The target was FliS, a bacterial flagellar secretion chaperone, which binds newly made flagellin and keeps it from assembling too early. The sequence used may be one domain of the protein.

Target sequence: MVNAAYAVNAYTQTKVTTAYNPVDLIIMLYDGATDFLEKAATAIKMKEVVVKIKYIDKTMAIIEELLKALNFEVGGEIALNLQNLYLHMMRELVLANAKNDINKINHVISLLRNLREAWVQIRNQV

The binder was a minibinder of 88 residues, built from four helices and their connecting loops.

Starting binder sequence: MSSSSFSSADIIIIIALAAYAIFRESGGSSESASEIRRKMRKYIRRKYGPNSERAERRLRSMSDSDVKIIARAARRIANVIREVERRR

Predicted complex (target, then binder):
Amino acid sequence: MVNAAYAVNAYTQTKVTTAYNPVDLIIMLYDGATDFLEKAATAIKMKEVVVKIKYIDKTMAIIEELLKALNFEVGGEIALNLQNLYLHMMRELVLANAKNDINKINHVISLLRNLREAWVQIRNQV
Amino acid sequence: MSSSSFSSADIIIIIALAAYAIFRESGGSSESASEIRRKMRKYIRRKYGPNSERAERRLRSMSDSDVKIIARAARRIANVIREVERRR
């Protein structure tokens, strides 16, 4: 818990010092989560249990930061539905970790990639 | 907490929310950029009241191409959410 929050803060702090658009932060978090999940999937294939747990935990911390970043005053129903989607991702990753289920990891990656494209379009209009 | 201090990013998110609401209600029907824009403007005015002016002004300044891009982004989000809801 503390290590995961610390790692996410260090990662996001480095990226934030070069970003002027808050939507850029969201995209960077999506990219970090996707990168960690790809490493977790590889760790499952290589039977590297400690590495798998490490990168799933790092991904969980990033999703928690995405949950904290939701602005319900501005975002309304999108923010609520994104919250439910992020919670869905977290549940899928808990199961993927317990069952070494690469398909669930790939499902979360596909959701993140699809959503990332929407954030890029929104960012281009900022 | 002040709604009058919407950032430029907040304004675009408000516009995306309006597009999302329209596409979620309509089930993804195909509409012209001008019809989408009209419905989005009404939604923003209704939802944000006196705080809607900056978002309405930004929407009015957007090209039809840019409005379609935001509408596509909103549709993408709606489809992702709908897909997850279908799997449950």

The site on the target was a mostly helical surface with a greasy centre and a polar rim. Its apolar part included Val23, Ile78, Leu82, Leu85, Leu111, Leu115, Ala118 and Ile122. Around these lay side chains that can form hydrogen bonds or carry charge: Glu77, Asn81, Arg91, Asn114, Glu117, Gln121 and Gln125. A loop containing Val74 and Gly75 completed the surface. The starting binder covered it mainly with its first and fourth helices, while Tyr48 and Arg58, from the second and third, each formed a side-chain hydrogen bond to the target's backbone. The structures were computed, not measured, and so was every verdict on binding, which rests on how a structure prediction model rated the modelled interface. Each round tested its replacements on the best design so far, called the baseline.

The first round tested p.Ala16Arg, in the binder's first helix. It was strongly disfavored by the calculation, and the baseline stayed as it was. Ala16 had rested against the target's Ile122, a small apolar residue against a larger one. With arginine there, the model no longer settled on a confident placement of the binder, so no new contacts could be read. A likely reason is that a long, charged side chain suited neither the space nor the greasy surroundings.

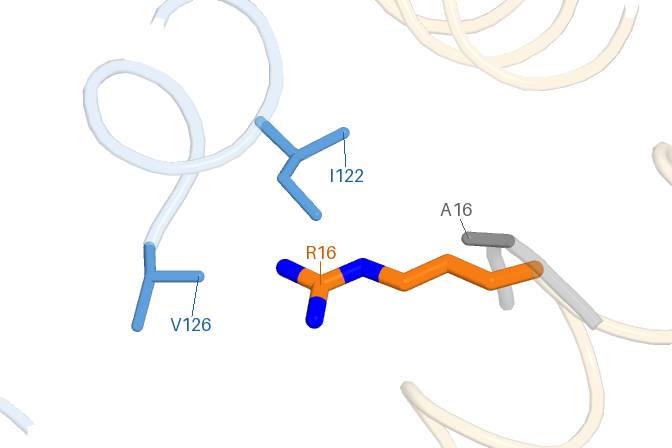
Close-up of p.Ala16Arg, with the old side chain in gray, the new one in orange and the target's Ile122 and Val126 in blue. The close-ups each come from a single predicted structure, whose polar contacts are dashed; a bond that most other predictions lack is treated as absent in the text.

The next replacement was p.Arg76Ile, in the fourth helix. It was predicted to impair binding and was not kept. Arg76 had hydrogen-bonded to the target's Asn114 and lain against Asn114, Glu117 and Ala118. Isoleucine still touched Glu117 and Ala118 but lost Asn114 altogether. The likely cost was polarity and charge, since isoleucine can neither hydrogen-bond through its side chain nor offer a positive charge to Glu117.

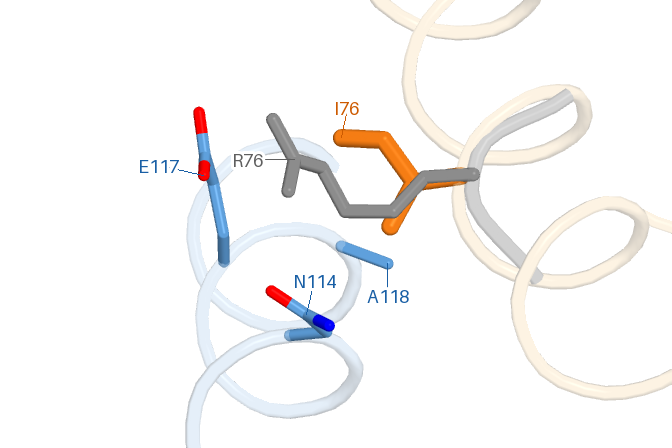
Close-up of p.Arg76Ile beside the target's Asn114, Glu117 and Ala118.

In the third round, p.Phe6Tyr changed a residue in the loop before the first helix. The prediction showed essentially no difference, and the baseline was retained. Both side chains lay against the target's Val74. Tyrosine keeps the aromatic ring of phenylalanine and adds a hydroxyl group, which brought no new contact with the target, so a neutral result seems reasonable.

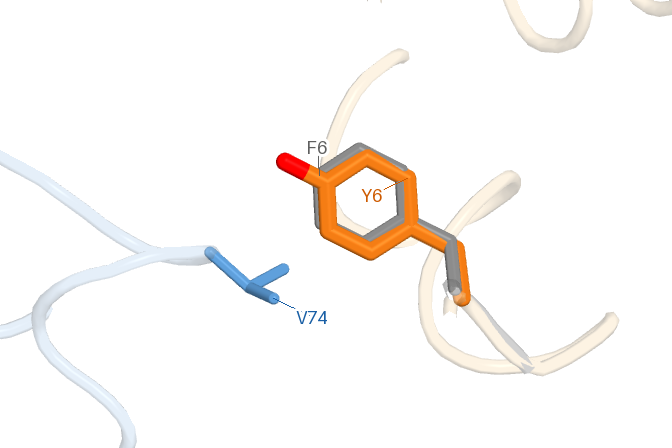
Close-up of p.Phe6Tyr beside the target's Val74.

Two replacements were then made together, p.Arg24Leu/p.Ile69Arg, the first in helix one and the second in helix four. Predicted binding was about level with the baseline, which was not replaced. Arg24 had made only slight contact with the target's Asn81, and Leu24 made only slight contact with Glu77. Ile69 had packed against Gln121, whereas Arg69 touched Gln121 and Gln125 loosely. Because the changes came as a pair, an effect of one could have hidden an opposite effect of the other.

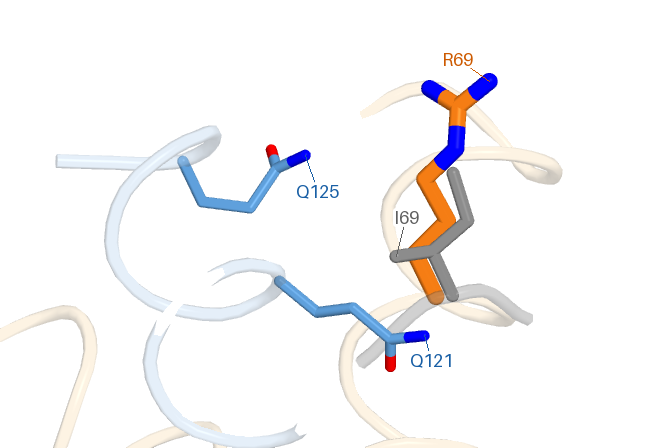
Close-up of p.Ile69Arg, from the pair with p.Arg24Leu, beside the target's Gln121 and Gln125.

Another pair followed, p.Leu17Ile/p.Ala73Val. It came out far behind in the prediction and was set aside. Leu17, in helix one, had packed on the target's Gly75 and Ile78, and Ala73, in helix four, on Ala118 and Gln121. The model gave no dependable placement for the double variant. Both replacements kept the side chains apolar, so the difficulty may have been one of shape or size, but this round could not say which position was responsible.

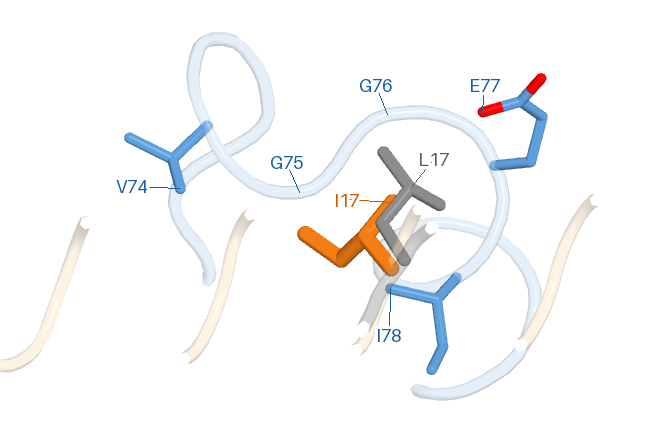
Close-up of p.Leu17Ile, from the pair with p.Ala73Val, beside the target's Val74, Gly75, Gly76, Glu77 and Ile78.

The following round tested p.Arg58His in the third helix. This replacement was predicted to diminish binding, so Arg58 remained. The arginine side chain had hydrogen-bonded to the backbone of the target's Gln125. Histidine, which is shorter, made only a loose approach to that residue, and the binder's Ala9 also lost its contact with the target's Val126. The missing hydrogen bond is the simplest explanation.

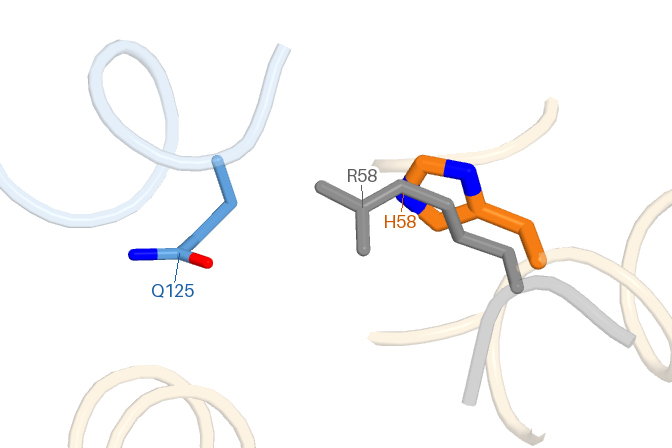
Close-up of p.Arg58His beside the target's Gln125.

With p.Asp66Asn, a charged residue at the start of the fourth helix became its neutral counterpart. The calculation put it level with the baseline, which was left unchanged. Asp66 had both hydrogen-bonded to and packed against the target's Gln125, and Asn66 kept only the packing. The two side chains are nearly the same size, so the retained packing may have been enough, with the negative charge adding little here.

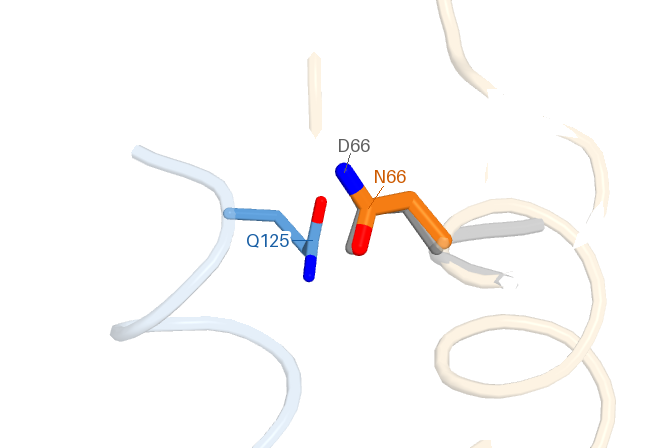
Close-up of p.Asp66Asn beside the target's Gln125.

The replacement p.Arg88Gln was at the last residue of the binder, in the loop after helix four. It was predicted to improve binding and became the new baseline. Arg88 had sat close to the target's Arg91, placing two positive charges near each other. Gln88 only brushed Arg91 and His88 of the target. Relief of charge repulsion is a plausible reason, since the new side chain gained no firm contact.

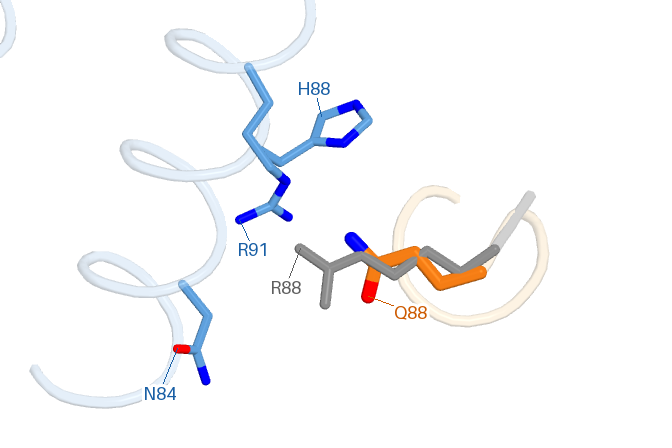
Close-up of p.Arg88Gln beside the target's Asn84, His88 and Arg91.

Against this new baseline, p.Glu85Asn/p.Gln88Arg altered the end of helix four and put arginine back at position 88. The pair was disfavored by the calculation, and Glu85 and Gln88 were kept. Neither residue 85 nor the restored arginine held a steady contact with the target. Elsewhere, the binder's Arg24 gained a salt bridge with the target's Glu77, while Ile77 lost its packing on Leu115. The result agrees with a cost for positive charge near the target's Arg91, but p.Glu85Asn may have contributed.

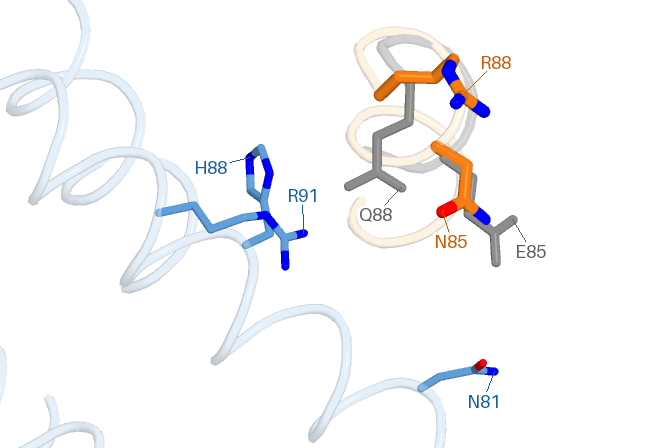
Close-up of p.Glu85Asn/p.Gln88Arg beside the target's Asn81, His88 and Arg91.

Next came p.Tyr20Arg, in helix one. The prediction placed it far behind the baseline, which kept its tyrosine. Tyr20 had packed on the target's Glu77 and Ile78 and hydrogen-bonded to Asn81. Arg20 formed a salt bridge with Glu77 but gave up the rest. Further along the same helix, Ala9 lost the target's Pro22 and Val126, and Ala16 lost Ile122, although Tyr48 and Ile81 each gained some packing. One new charge pair apparently did not make up for the aromatic ring and its neighbours' contacts.

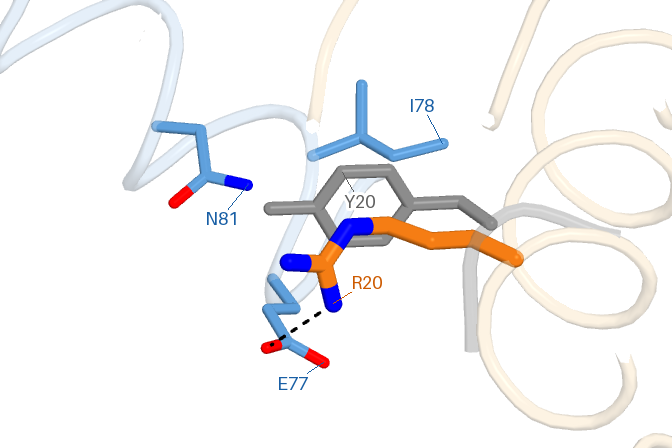
Close-up of p.Tyr20Arg beside the target's Glu77, Ile78 and Asn81.

The replacement p.Ile13Leu, also in helix one, was favored by the calculation, and Leu13 was carried forward. The contacts do not explain why. Ile13 had packed on the target's Val74, whereas Leu13 only skimmed Val74, Trp119 and Ile122, and the binder's Ala73 lost its packing on Gln121. The two side chains have the same size and polarity and differ only in shape.

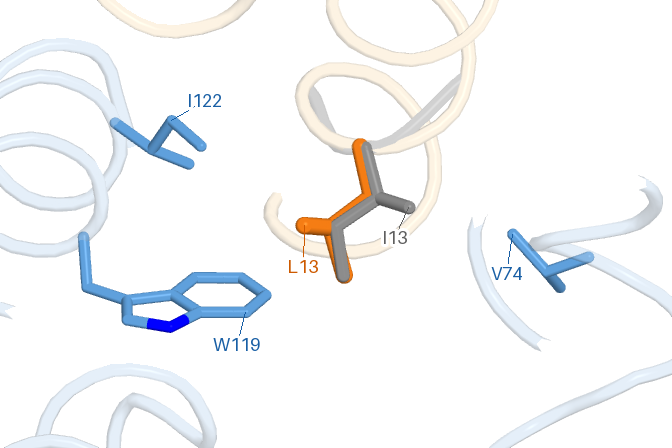
Close-up of p.Ile13Leu beside the target's Val74, Trp119 and Ile122.

On that baseline, p.Arg76Ile was tested again. This time it was predicted to impair binding severely, and Arg76 stayed. The hydrogen bond and packing to the target's Asn114 disappeared as before, and the binder's Val80 also lost its contact with Asn114. Arg72 formed a salt bridge with the target's Glu117, and Ala73 regained Gln121, yet these gains did not offset the loss. An apolar side chain again seemed a poor substitute at this polar spot.

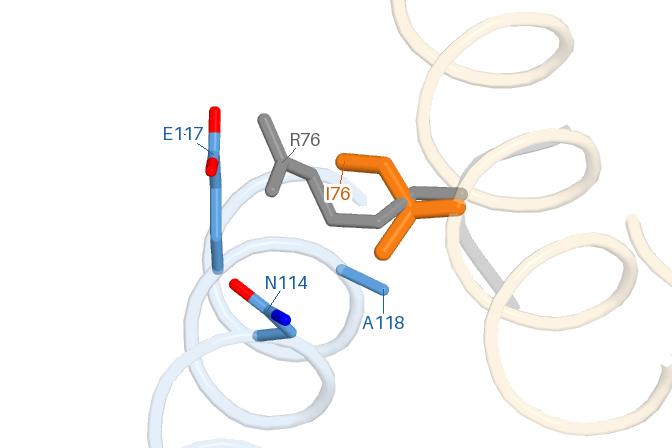
Close-up of p.Arg76Ile on the Leu13 baseline, beside the target's Asn114, Glu117 and Ala118.

The pair p.Ile14Leu/p.Ala78Leu changed one residue in helix one and one in helix four. It came out ahead in the prediction, and both replacements entered the baseline. Ile14 had packed on the target's Val74, which Leu14 touched only lightly. Residue 78 had no steady contact with the target before or after. The gains lay elsewhere: Ile12 packed on Ile122, Leu13 on Val23 and Leu17 on Val74. In exchange, the binder's Phe6 lost Val74 and its Ile77 lost the target's Ile78. A resettling of helix one may have helped, but the credit cannot be divided between the two replacements.

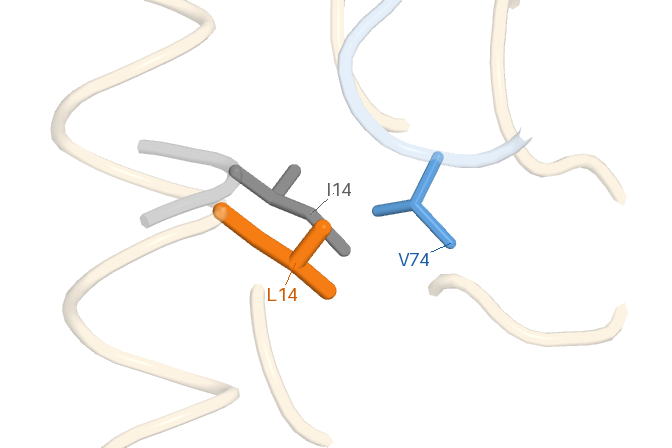
Close-up of p.Ile14Leu, from the pair with p.Ala78Leu, beside the target's Val74.

Two residues of helix four changed in p.Ile69Arg/p.Val80Thr. The pair was predicted to diminish binding and was dropped. Arg69 again exchanged packing on the target's Gln121 for loose contact with Gln121 and Gln125. Val80 had packed on Leu85, Leu111, Asn114 and Leu115, and Thr80 kept only Leu115. The hydrogen bond from Arg76 to Asn114 was lost too. Threonine is more polar than valine, which may suit this greasy pocket less well, though the share of each replacement was unknown.

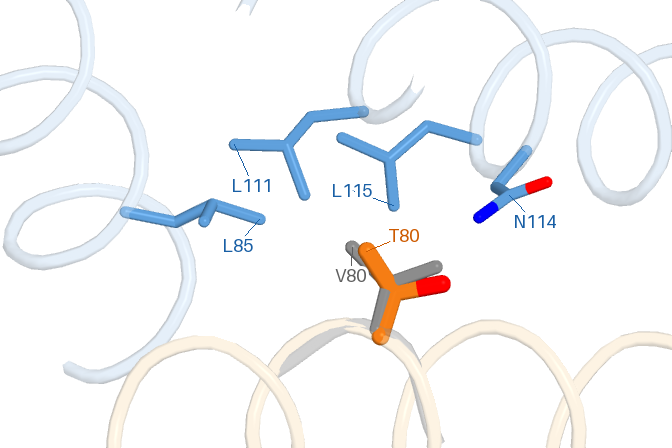
Close-up of p.Val80Thr, from the pair with p.Ile69Arg, beside the target's Leu85, Leu111, Asn114 and Leu115.

The next round isolated p.Ile69Arg. Alone, it was predicted to impair binding, so Ile69 was retained. The firm packing on the target's Gln121 once more gave way to looser contact with Gln121 and Gln125, and the binder's Leu17 lost Val74. Arginine's charge found no opposite partner here, which may be why its extra length brought no benefit.

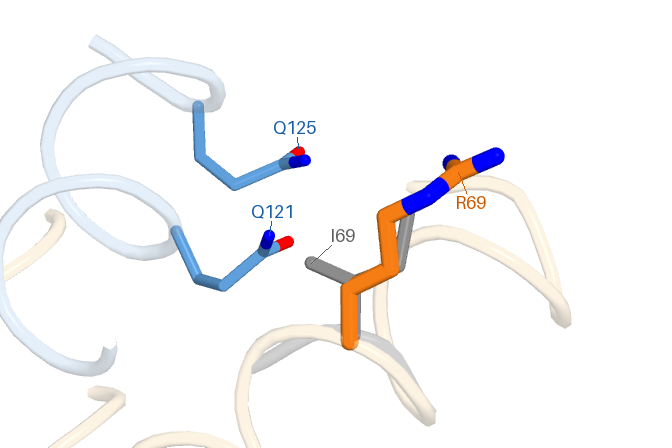
Close-up of p.Ile69Arg alone, beside the target's Gln121 and Gln125.

Position 76 was then revisited with p.Arg76Ile on the current baseline. Once more the replacement was disfavored by the calculation, and arginine held its place. Contact with the target's Asn114 was lost at residue 76, and Val80 let go of both Leu111 and Asn114. Arg72 again paired with Glu117 without restoring the prediction. The same loss of polar contact remains the likeliest reason.

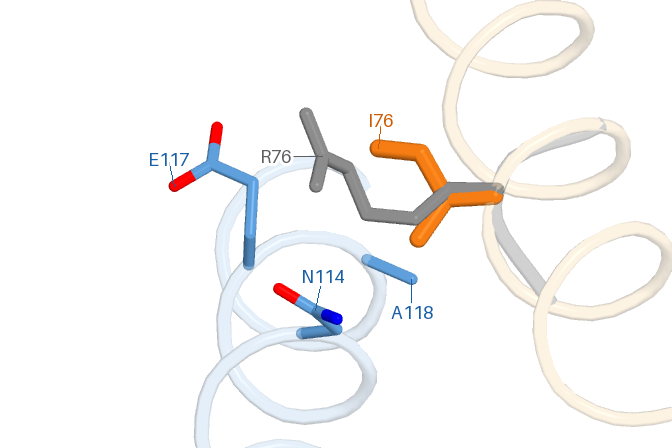
Close-up of p.Arg76Ile on the baseline with Leu14 and Leu78, beside the target's Asn114, Glu117 and Ala118.

A single replacement, p.Ala73Val, separated one member of the earlier pair. It was predicted to weaken binding greatly, and the baseline did not change. Ala73 had packed closely on the target's Ala118, Gln121 and Ile122. With valine, confidence in the binder's placement was lost. Valine is also apolar but bulkier, so the likely problem was a lack of room.

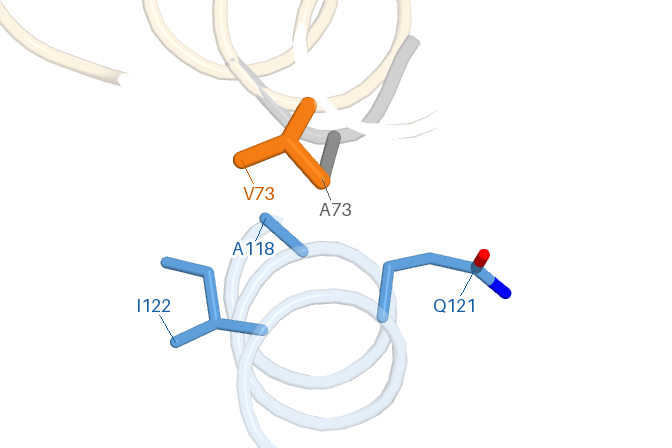
Close-up of p.Ala73Val beside the target's Ala118, Gln121 and Ile122.

At the start of helix one, p.Ser8Asn left predicted binding much the same, and Ser8 was kept. Serine and asparagine both made only slight contact with the target's Val126. The binder's Ile12 lost its packing on Ile122, apparently at little cost. Exchanging one small polar residue for another at the edge seems to have mattered little.

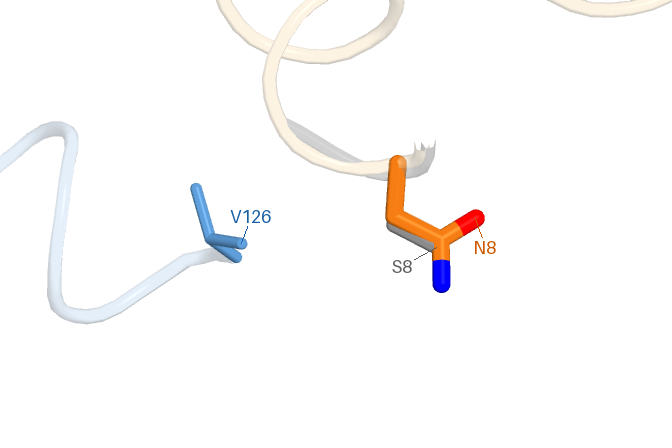
Close-up of p.Ser8Asn beside the target's Val126.

The replacement p.Ile12Leu, one turn further along the helix, was predicted to impair binding by a wide margin, and Ile12 remained. Ile12 had packed on the target's Ile122, Gln125 and Val126, and Leu12 lost Ile122. Leu13 and Leu14 gained packing on Trp119 and Val74, but Leu17 lost Val74 and Asp66 lost its hydrogen bond to Gln125. Losing Ile122 cannot be the whole explanation, because the previous round lost the same contact without a penalty. The different shape of leucine may have disturbed the wider fit.

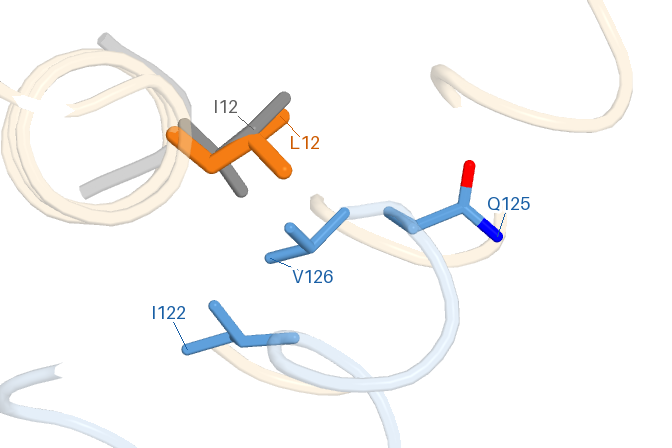
Close-up of p.Ile12Leu beside the target's Ile122, Gln125 and Val126.

The overall best design was therefore the baseline carrying p.Ile13Leu, p.Ile14Leu, p.Ala78Leu and p.Arg88Gln. It was predicted to bind far better than the starting design, with a confidently modelled interface.

Final binder sequence: MSSSSFSSADIILLIALAAYAIFRESGGSSESASEIRRKMRKYIRRKYGPNSERAERRLRSMSDSDVKIIARAARRILNVIREVERRQ

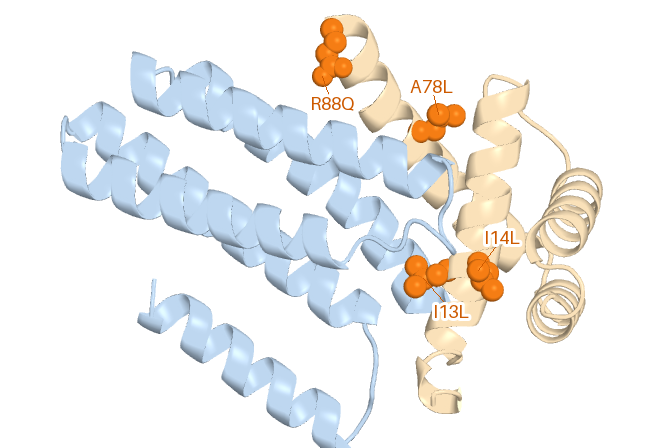
The whole final complex, with the target in pale blue, the binder in pale orange and the side chains that differ from the start as orange spheres.

Taken together, the predictions favor a binder that lays two helices across this site and matches each side chain to its surroundings. In helix one, position 16 appears to need a small, uncharged residue against Ile122 of the target, and position 20 an aromatic one that can also hydrogen-bond to Asn81. Isoleucine is favored over leucine at position 12, whereas leucine is favored at 13. Leucine at 14 was supported only together with Leu78.

In helix four, position 73 favors alanine, since even valine was too much beside Ala118 and Gln121. Arginine is favored at 76, where isoleucine lost Asn114 on every baseline tried. Position 69 favors isoleucine over arginine, although one early pair containing that change came out neutral. An apolar residue at 80 suits the pocket around Leu85, Leu111 and Leu115, but its replacement was never tested alone. Arg58, in helix three, is worth keeping for its hydrogen bond to the backbone of Gln125.

The edges were more tolerant: tyrosine served as well as phenylalanine at 6, and asparagine did as well as serine at 8 or aspartate at 66. What the predictions advise against is bulk where the helices sit close, charge without a partner in the greasy centre, an apolar side chain facing Asn114, and positive charge near Arg91.